# Nanobody edits at the surface of a Streptomyces toxin domain

The surface examined here belongs to a polymorphic toxin type 24 domain-containing protein from Streptomyces. It is made up largely of loops, including stretches near both ends of the chain, together with a short segment of strand.

Target sequence: MPWCGIDLSSATPHSGRFPNSAKPNEVLVRGKHDGSVTAYAVYDDQGLPIKRVDVDPDSKPHGGVPAPHVLETTRNVNPKTGQTFLTWKKMPRPARPDELPQ

Starting nanobody (VHH) sequence: QVQLQESGGGLVQAGGSLRLSCAASGHTSSIKLMGWFRQAPGKEREFVGAISFLFDTTSYADSVKDRFTISRDNAKNTVYLEMNNLKPEDTAVYYCAAANRLSTKIRSEGIYAYWGQGTQVTVSS

This is the structural model for those sequences.
Amino acid sequence: MPWCGIDLSSATPHSGRFPNSAKPNEVLVRGKHDGSVTAYAVYDDQGLPIKRVDVDPDSKPHGGVPAPHVLETTRNVNPKTGQTFLTWKKMPRPARPDELPQ
Amino acid sequence: QVQLQESGGGLVQAGGSLRLSCAASGHTSSIKLMGWFRQAPGKEREFVGAISFLFDTTSYADSVKDRFTISRDNAKNTVYLEMNNLKPEDTAVYYCAAANRLSTKIRSEGIYAYWGQGTQVTVSS
Repeated sequence: MPWCGIDLSSATPHSGRFPNSAKPNEVLVRGKHDGSVTAYAVYDDQGLPIKRVDVDPDSKPHGGVPAPHVLETTRNVNPKTGQTFLTWKKMPRPARPDELPQ
Repeated sequence: QVQLQESGGGLVQAGGSLRLSCAASGHTSSIKLMGWFRQAPGKEREFVGAISFLFDTTSYADSVKDRFTISRDNAKNTVYLEMNNLKPEDTAVYYCAAANRLSTKIRSEGIYAYWGQGTQVTVSS
């Protein structure tokens, strides 16, 4: 079968907290001192965050959900103005296999 | 796509030093991580150390920490393993390996897509 995990080979390294905005369609990746990947963040075509995936199973649980887990935004439309805006979901979810690196 | 060639192995007395080289050719811009592994006779191949090109970090197996150093040429085609204070138990075939993908498990052989043929290091008493 083809590989179903995410390919982070084009991701940009980042240290520290992931920013609230980035270049359009950017993927930022964070690692440990040993060079292993711990997390990545995905940004939309406006440079706004879509999700953060904590991929290291040894990372701290978030809201009681163990890693690997995903914190993600929801896209909403203001019915009066038609404008799209993002909100962060309160609870993470478990990561899907296609969201994890090999 | 990527070819790796180790060199610099040989016979050295205990306490001595060697520097191994791993020259990469082909699509080298895709390489994110390079590792060194070794296999002694009758033993399984074991992790020695790695250098992450993406995060600019190095890591080492406990058995070689403080004696071995991994570095790279600024042109990014060659990685070195400098081995100091060598011991007879360091005797092995040393392999260079490269990964073009990021992983949570950099010490595992399975994440390295490209391998060299190996170079023999023999440390005599």

All structures and effects on binding described here came from calculation, and none was measured. Each round edited the current lead and was compared with it. Edits always refer to the binder, whose residues are numbered sequentially and not by an antibody scheme. The starting design was the first lead and could not be placed reliably on the target.

## The binder's CDR2 and CDR3 loops

Round 1 combined F55→N + T57→V in CDR2 with S103→D + I106→L in CDR3, and predicted affinity fell. The edits replaced an aromatic ring with a polar amide and added a negative charge, among other changes. Neither design had a dependable pose, so contacts could not explain the decline.

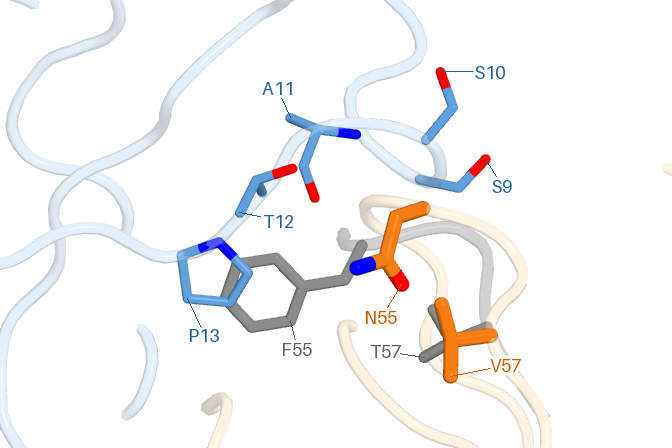
F55→N + T57→V near target S9 to P13, with the old binder laid onto the new pose, old side chains in gray, new ones in orange and target residues in blue. Throughout, dashed lines are the polar contacts of just the one model drawn; the text counts only contacts that most of the models share.

I106→F, in round 2, lowered predicted affinity. A larger, rigid ring took the place of a branched aliphatic side chain, and the binding mode remained unresolved.

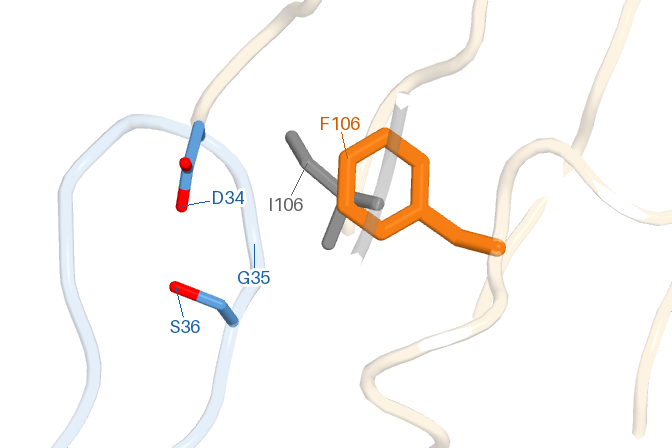
I106→F with target D34, G35 and S36.

In round 3, N100→P + S103→D also brought predicted affinity down. Proline restricts the backbone and aspartate adds charge, but without a reliable pose neither could be blamed.

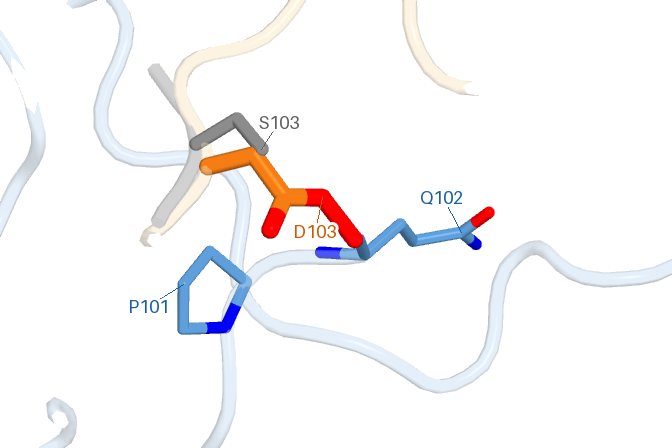
S103→D with target P101 and Q102.

Round 4 tested S103→R alone, and predicted affinity dropped. No contacts could be assigned. Both charges had now appeared at this position in poorer designs, tentatively suggesting a preference for the small, neutral serine.

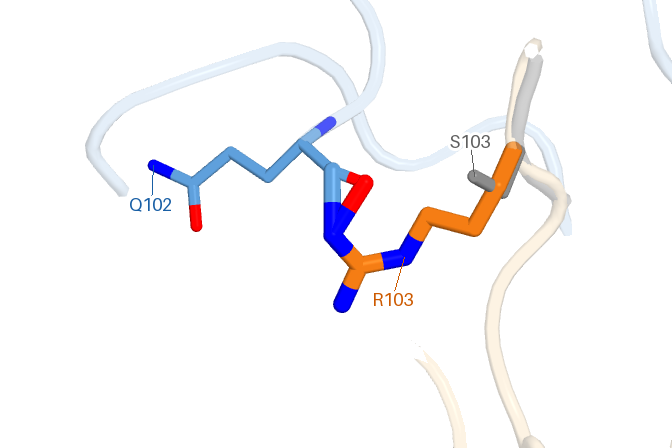
S103→R with target Q102.

With T57→Y + L102→H in round 5, predicted affinity declined. Both edits introduced rings with polar groups, but the placement stayed uncertain and their effects could not be separated.

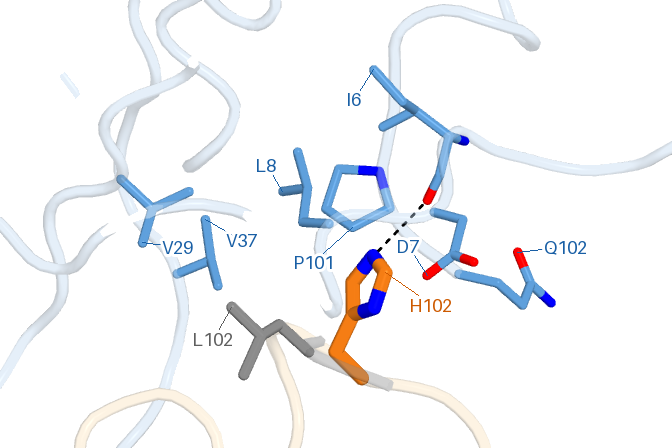
L102→H with target residues including L8, V29, V37 and Q102.

L102→M, in round 6, reduced predicted affinity. Methionine is hydrophobic like leucine but unbranched and more flexible, so shape may have mattered, although no trustworthy pose was available to confirm it.

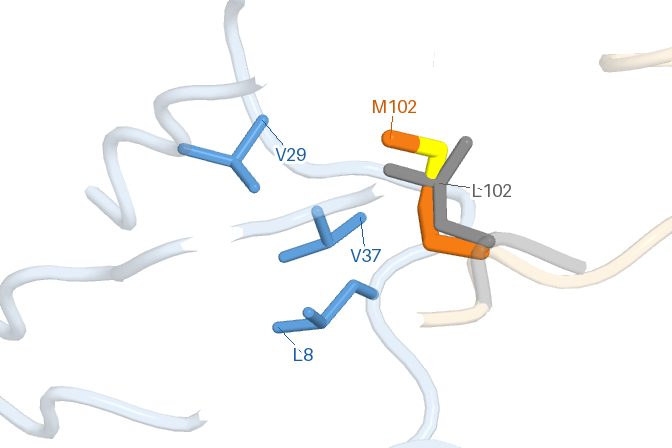
L102→M with target L8, V29 and V37.

Round 7 made F55→D + S59→T, and predicted affinity fell. CDR2 exchanged a hydrophobic ring for a carboxylate and gained a methyl group nearby. There were again no dependable contacts to interpret, and the starting design remained the current lead.

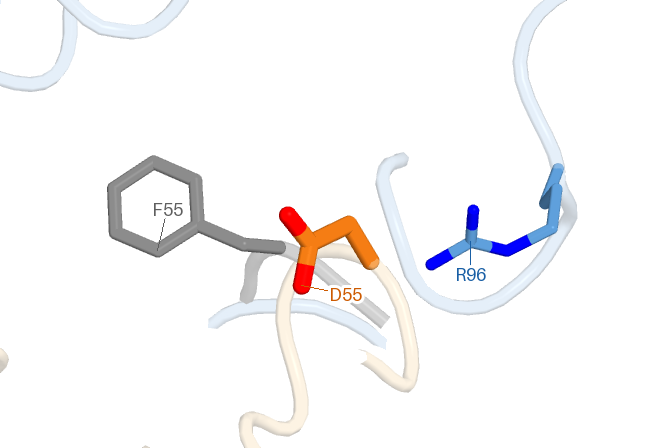
F55→D with target R96, the old binder laid onto the new pose.

## CDR3 and the target's D34–V37 loop

Round 8 introduced I106→V, and predicted affinity rose. The binder now adopted a well-defined pose, with V106 resting against target D34, G35 and S36. Valine is one carbon shorter than isoleucine. Since phenylalanine had also done worse, this glycine-containing turn probably suited a compact side chain. The variant became the current lead.

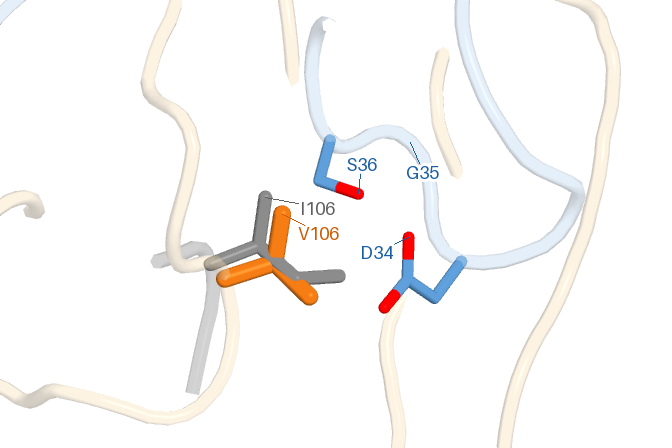
I106→V with target D34, G35 and S36.

After L102→I + V106→K in round 9, predicted affinity fell sharply. In the lead, binder L102 lay against the hydrophobic target residues L8, V29 and V37, while V106 covered the turn. The variant had no reliable pose. Either the shifted branch at 102 or the long, charged lysine at 106 could have spoiled the fit.

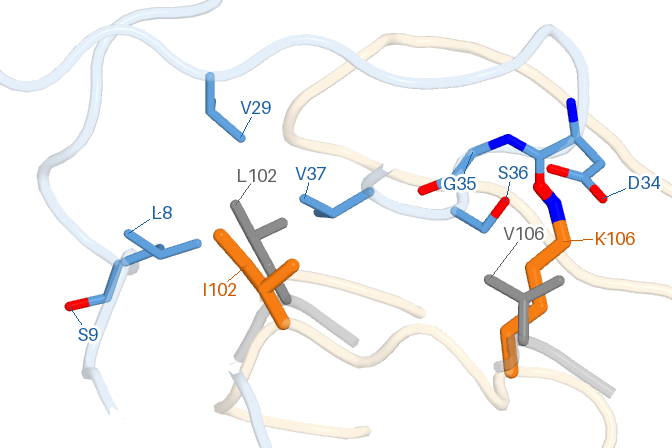
L102→I + V106→K with target L8, S9, V29 and D34 to V37.

## CDR2 and the patch around target P13 and V29

Round 10 combined S52→Y + L54→A + S59→L + S103→Q, and predicted affinity dropped steeply. In the lead, binder S52 grazed target G35, L54 met target P13, and S59 lay against target D34. Binder S103 formed a backbone-to-backbone hydrogen bond with target V37 and also bonded to the backbone of target Q102. The variant could not be placed with confidence. Enlarging the serines may have crowded the interface, and alanine offered less surface to the proline, but no edit was isolated.

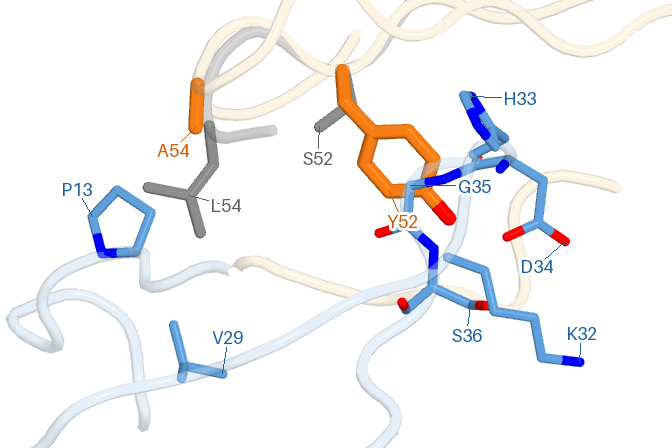
L54→A + S52→Y with target P13, V29 and K32 to S36, the variant laid onto the earlier design's pose.

F55→S, alone in round 11, caused a large fall in predicted affinity. The phenylalanine ring had covered target P13, V29, R30, G31 and G35, and with serine the pose was no longer defined. The ring therefore appeared to be an anchor, spreading over nonpolar side chains and the backbone around the glycines. The poorer designs carrying asparagine or aspartate here were consistent with that reading.

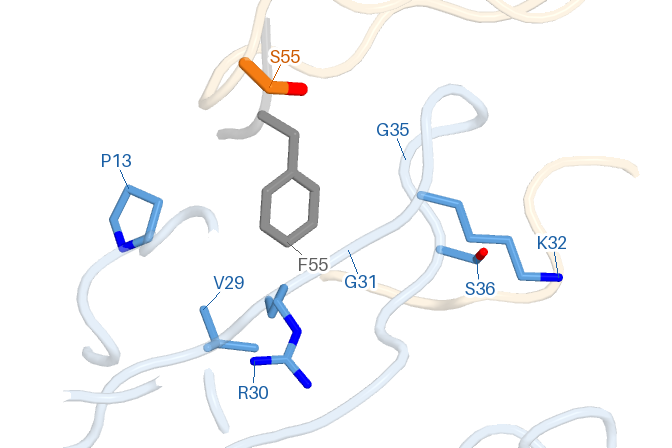
F55→S with target residues including P13, V29, R30, G31 and G35, the variant laid onto the earlier design's pose.

In round 12, L54→F + K105→R raised predicted affinity substantially. Whereas L54 had reached only target P13, F54 extended across target A11, T12, P13 and V29. R105 kept the lysine's marginal contact with target S36 and also brushed target Q102. Elsewhere, binder R101 came to rest against target D7, and binder L102 lost contact with target V29. The ring's wider coverage of a mostly nonpolar patch was a plausible source of the gain, though the edits were not tested apart. Both passed into the new lead.

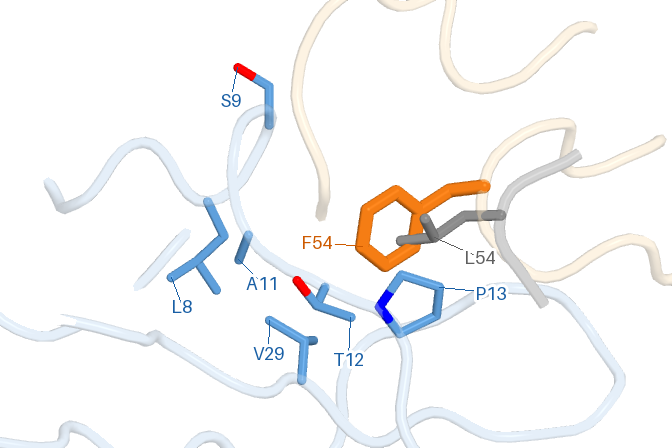
L54→F with target L8, S9, A11, T12, P13 and V29.

## The target's C terminus and the interface rim

Round 13 paired L102→A + T104→H, and predicted affinity fell markedly. Binder L102 had been seated on target L8 and V37. Binder T104 had touched target V55 and shared a backbone hydrogen bond with Q102, the target's C-terminal residue. No dependable pose survived. Alanine may have left a hydrophobic gap, or histidine may have been too bulky beside the paired backbones.

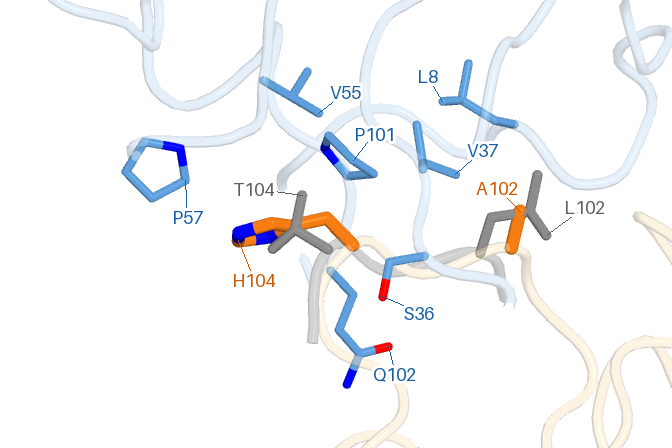
T104→H + L102→A with target residues including L8, V37, V55 and Q102.

M34→V, in round 14, left predicted affinity essentially unchanged. Neither side chain at this CDR1 position made a lasting contact with the target, which probably explained the indifference. The edit was not kept.

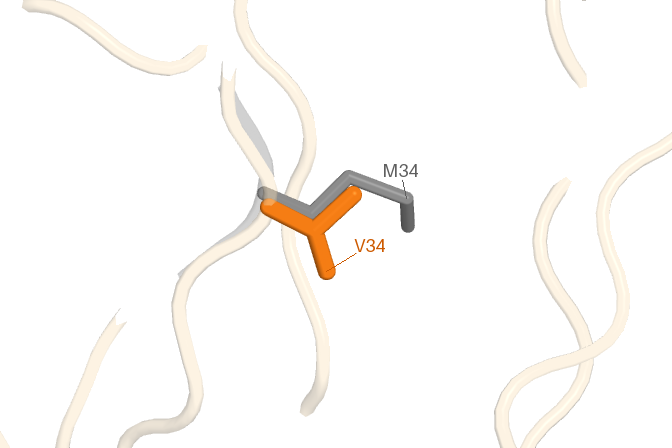
M34→V, with no target residue close enough to be drawn.

With A99→S + N100→S + S108→D + G110→E in round 15, predicted affinity held about level. Binder positions 99 and 108 had no persistent target contact before or after, and position 100 only skimmed target S9 in both designs. The backbone hydrogen bond from binder G110 to target Q102 gave way to a light touch from E110. These rim positions seemed tolerant, even of added negative charge, and the current lead stood.

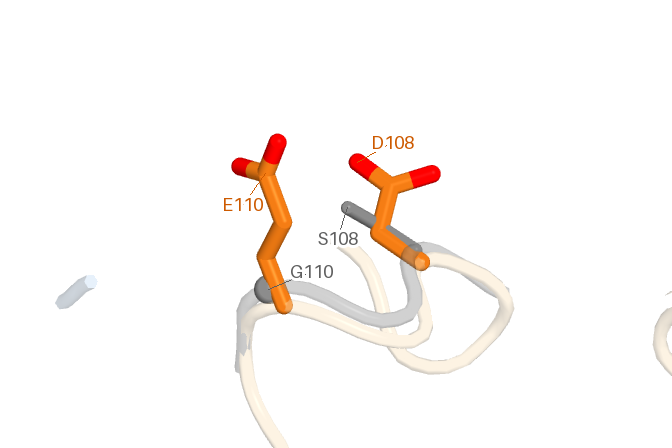
G110→E + S108→D, with no target residue close enough to be drawn.

Round 16 made F55→V + T57→N + S103→A + G110→E, and predicted affinity fell a long way. V55 met only target H33 and G35, giving up the ring's contacts with target P13, V29, R30 and G31. Binder F54 shifted toward target R30, G31 and G35 and left target A11 and T12. A103 retained the backbone bond to target V37 but, lacking a hydroxyl, lost the bond to target Q102.

N57 preserved the threonine's packing and hydrogen bond at target H33, and E110 this time kept the backbone bond to target Q102. Positions 55 and 103 were thus the likelier causes, although the combination left that unproven.

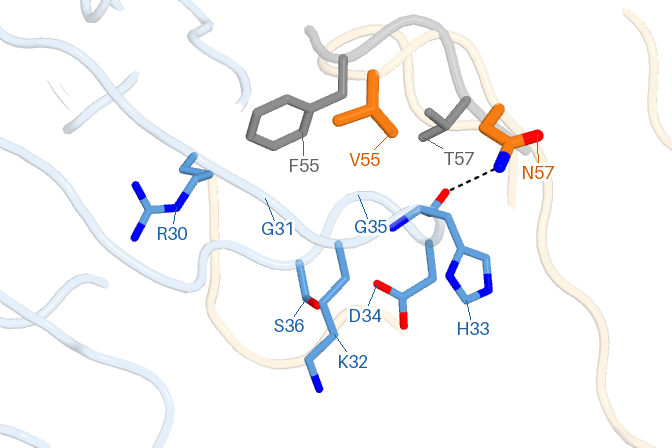
F55→V + T57→N with target R30 to S36.

T104→S + I111→T, in round 17, made little difference to predicted affinity. S104 lost the threonine's contact with target V55 but kept the backbone pairing with target Q102, and it added hydrogen bonds to that residue's backbone and to target S36. T111 only grazed target Q102, against which isoleucine had packed. The backbone of binder V106 gained a bond to target S36, while binder K32 lost its bond to the backbone of target S9. New polar contacts may have offset the lost packing, and neither edit was retained.

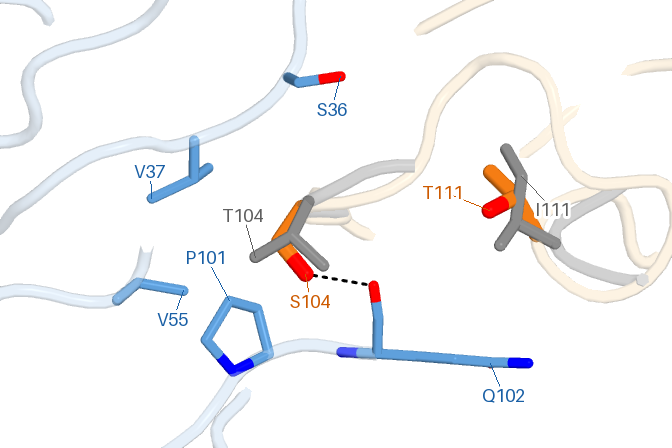
T104→S + I111→T with target S36, V37, V55, P101 and Q102.

Round 18 combined M34→V + T57→V + N100→S + E109→A, and predicted affinity rose. V57 still lay against target H33 but could not form the threonine's hydrogen bond to its backbone. Binder positions 34 and 109 had no lasting target contact before or after, and position 100 stayed in marginal contact with target S9. Elsewhere, binder F55 reached target V37, and the backbones of binder T104 and V106 bonded to target S36. Binder K32 lost its bond to target S9.

A closer fit around target S36 and V37 may have accounted for the gain, but it could not be assigned to one edit. T57→V had also been part of the poorer round 1 design, so its own value remained uncertain. The whole set was carried forward.

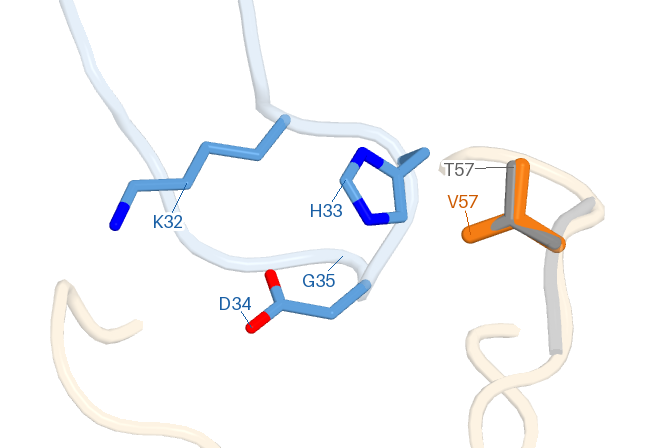
T57→V with target K32, H33, D34 and G35.

## The assembled interface

The round 18 design was the best overall, with a confidently modelled interface and a predicted affinity far above that of the start. It carried M34→V + L54→F + T57→V + N100→S + K105→R + I106→V + E109→A.

Final nanobody sequence: QVQLQESGGGLVQAGGSLRLSCAASGHTSSIKLVGWFRQAPGKEREFVGAISFFFDVTSYADSVKDRFTISRDNAKNTVYLEMNNLKPEDTAVYYCAAASRLSTRVRSAGIYAYWGQGTQVTVSS

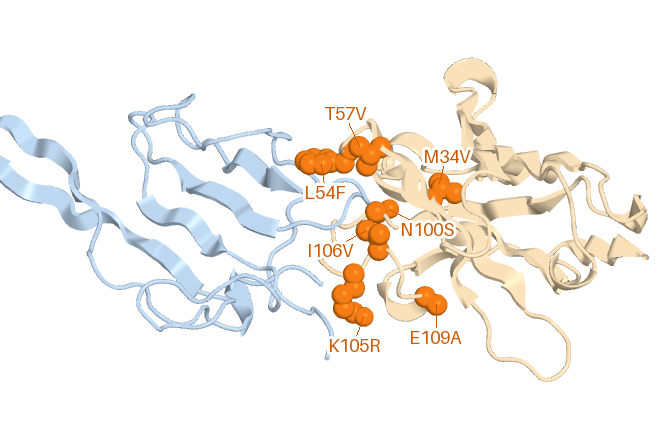
The whole final complex, with the target in pale blue, the binder in pale orange and side chains that differ from the start as orange spheres.

The predictions favored a binder that combined nonpolar coverage with close backbone pairing. In CDR2, they favored phenylalanine at 54 and 55, spread over target A11 to P13 and V29 to G31, with stronger evidence for F55. In CDR3, they favored leucine at 102 against target L8 and V37, and a compact valine at 106 against target D34 to S36. Small hydroxyl-bearing residues suited the stretch between them, with serine at 103 and threonine or serine at 104 bonding to target S36, V37 and Q102. Binder positions 34, 99, 100 and 108 to 111 appeared more forgiving.

On these predictions, the changes to avoid were removing the ring at 55, replacing leucine at 102, and placing bulk or charge at 103 or 106. Bulky residues at 52, 59 and 104 were also suspect, although they were tested only alongside other edits.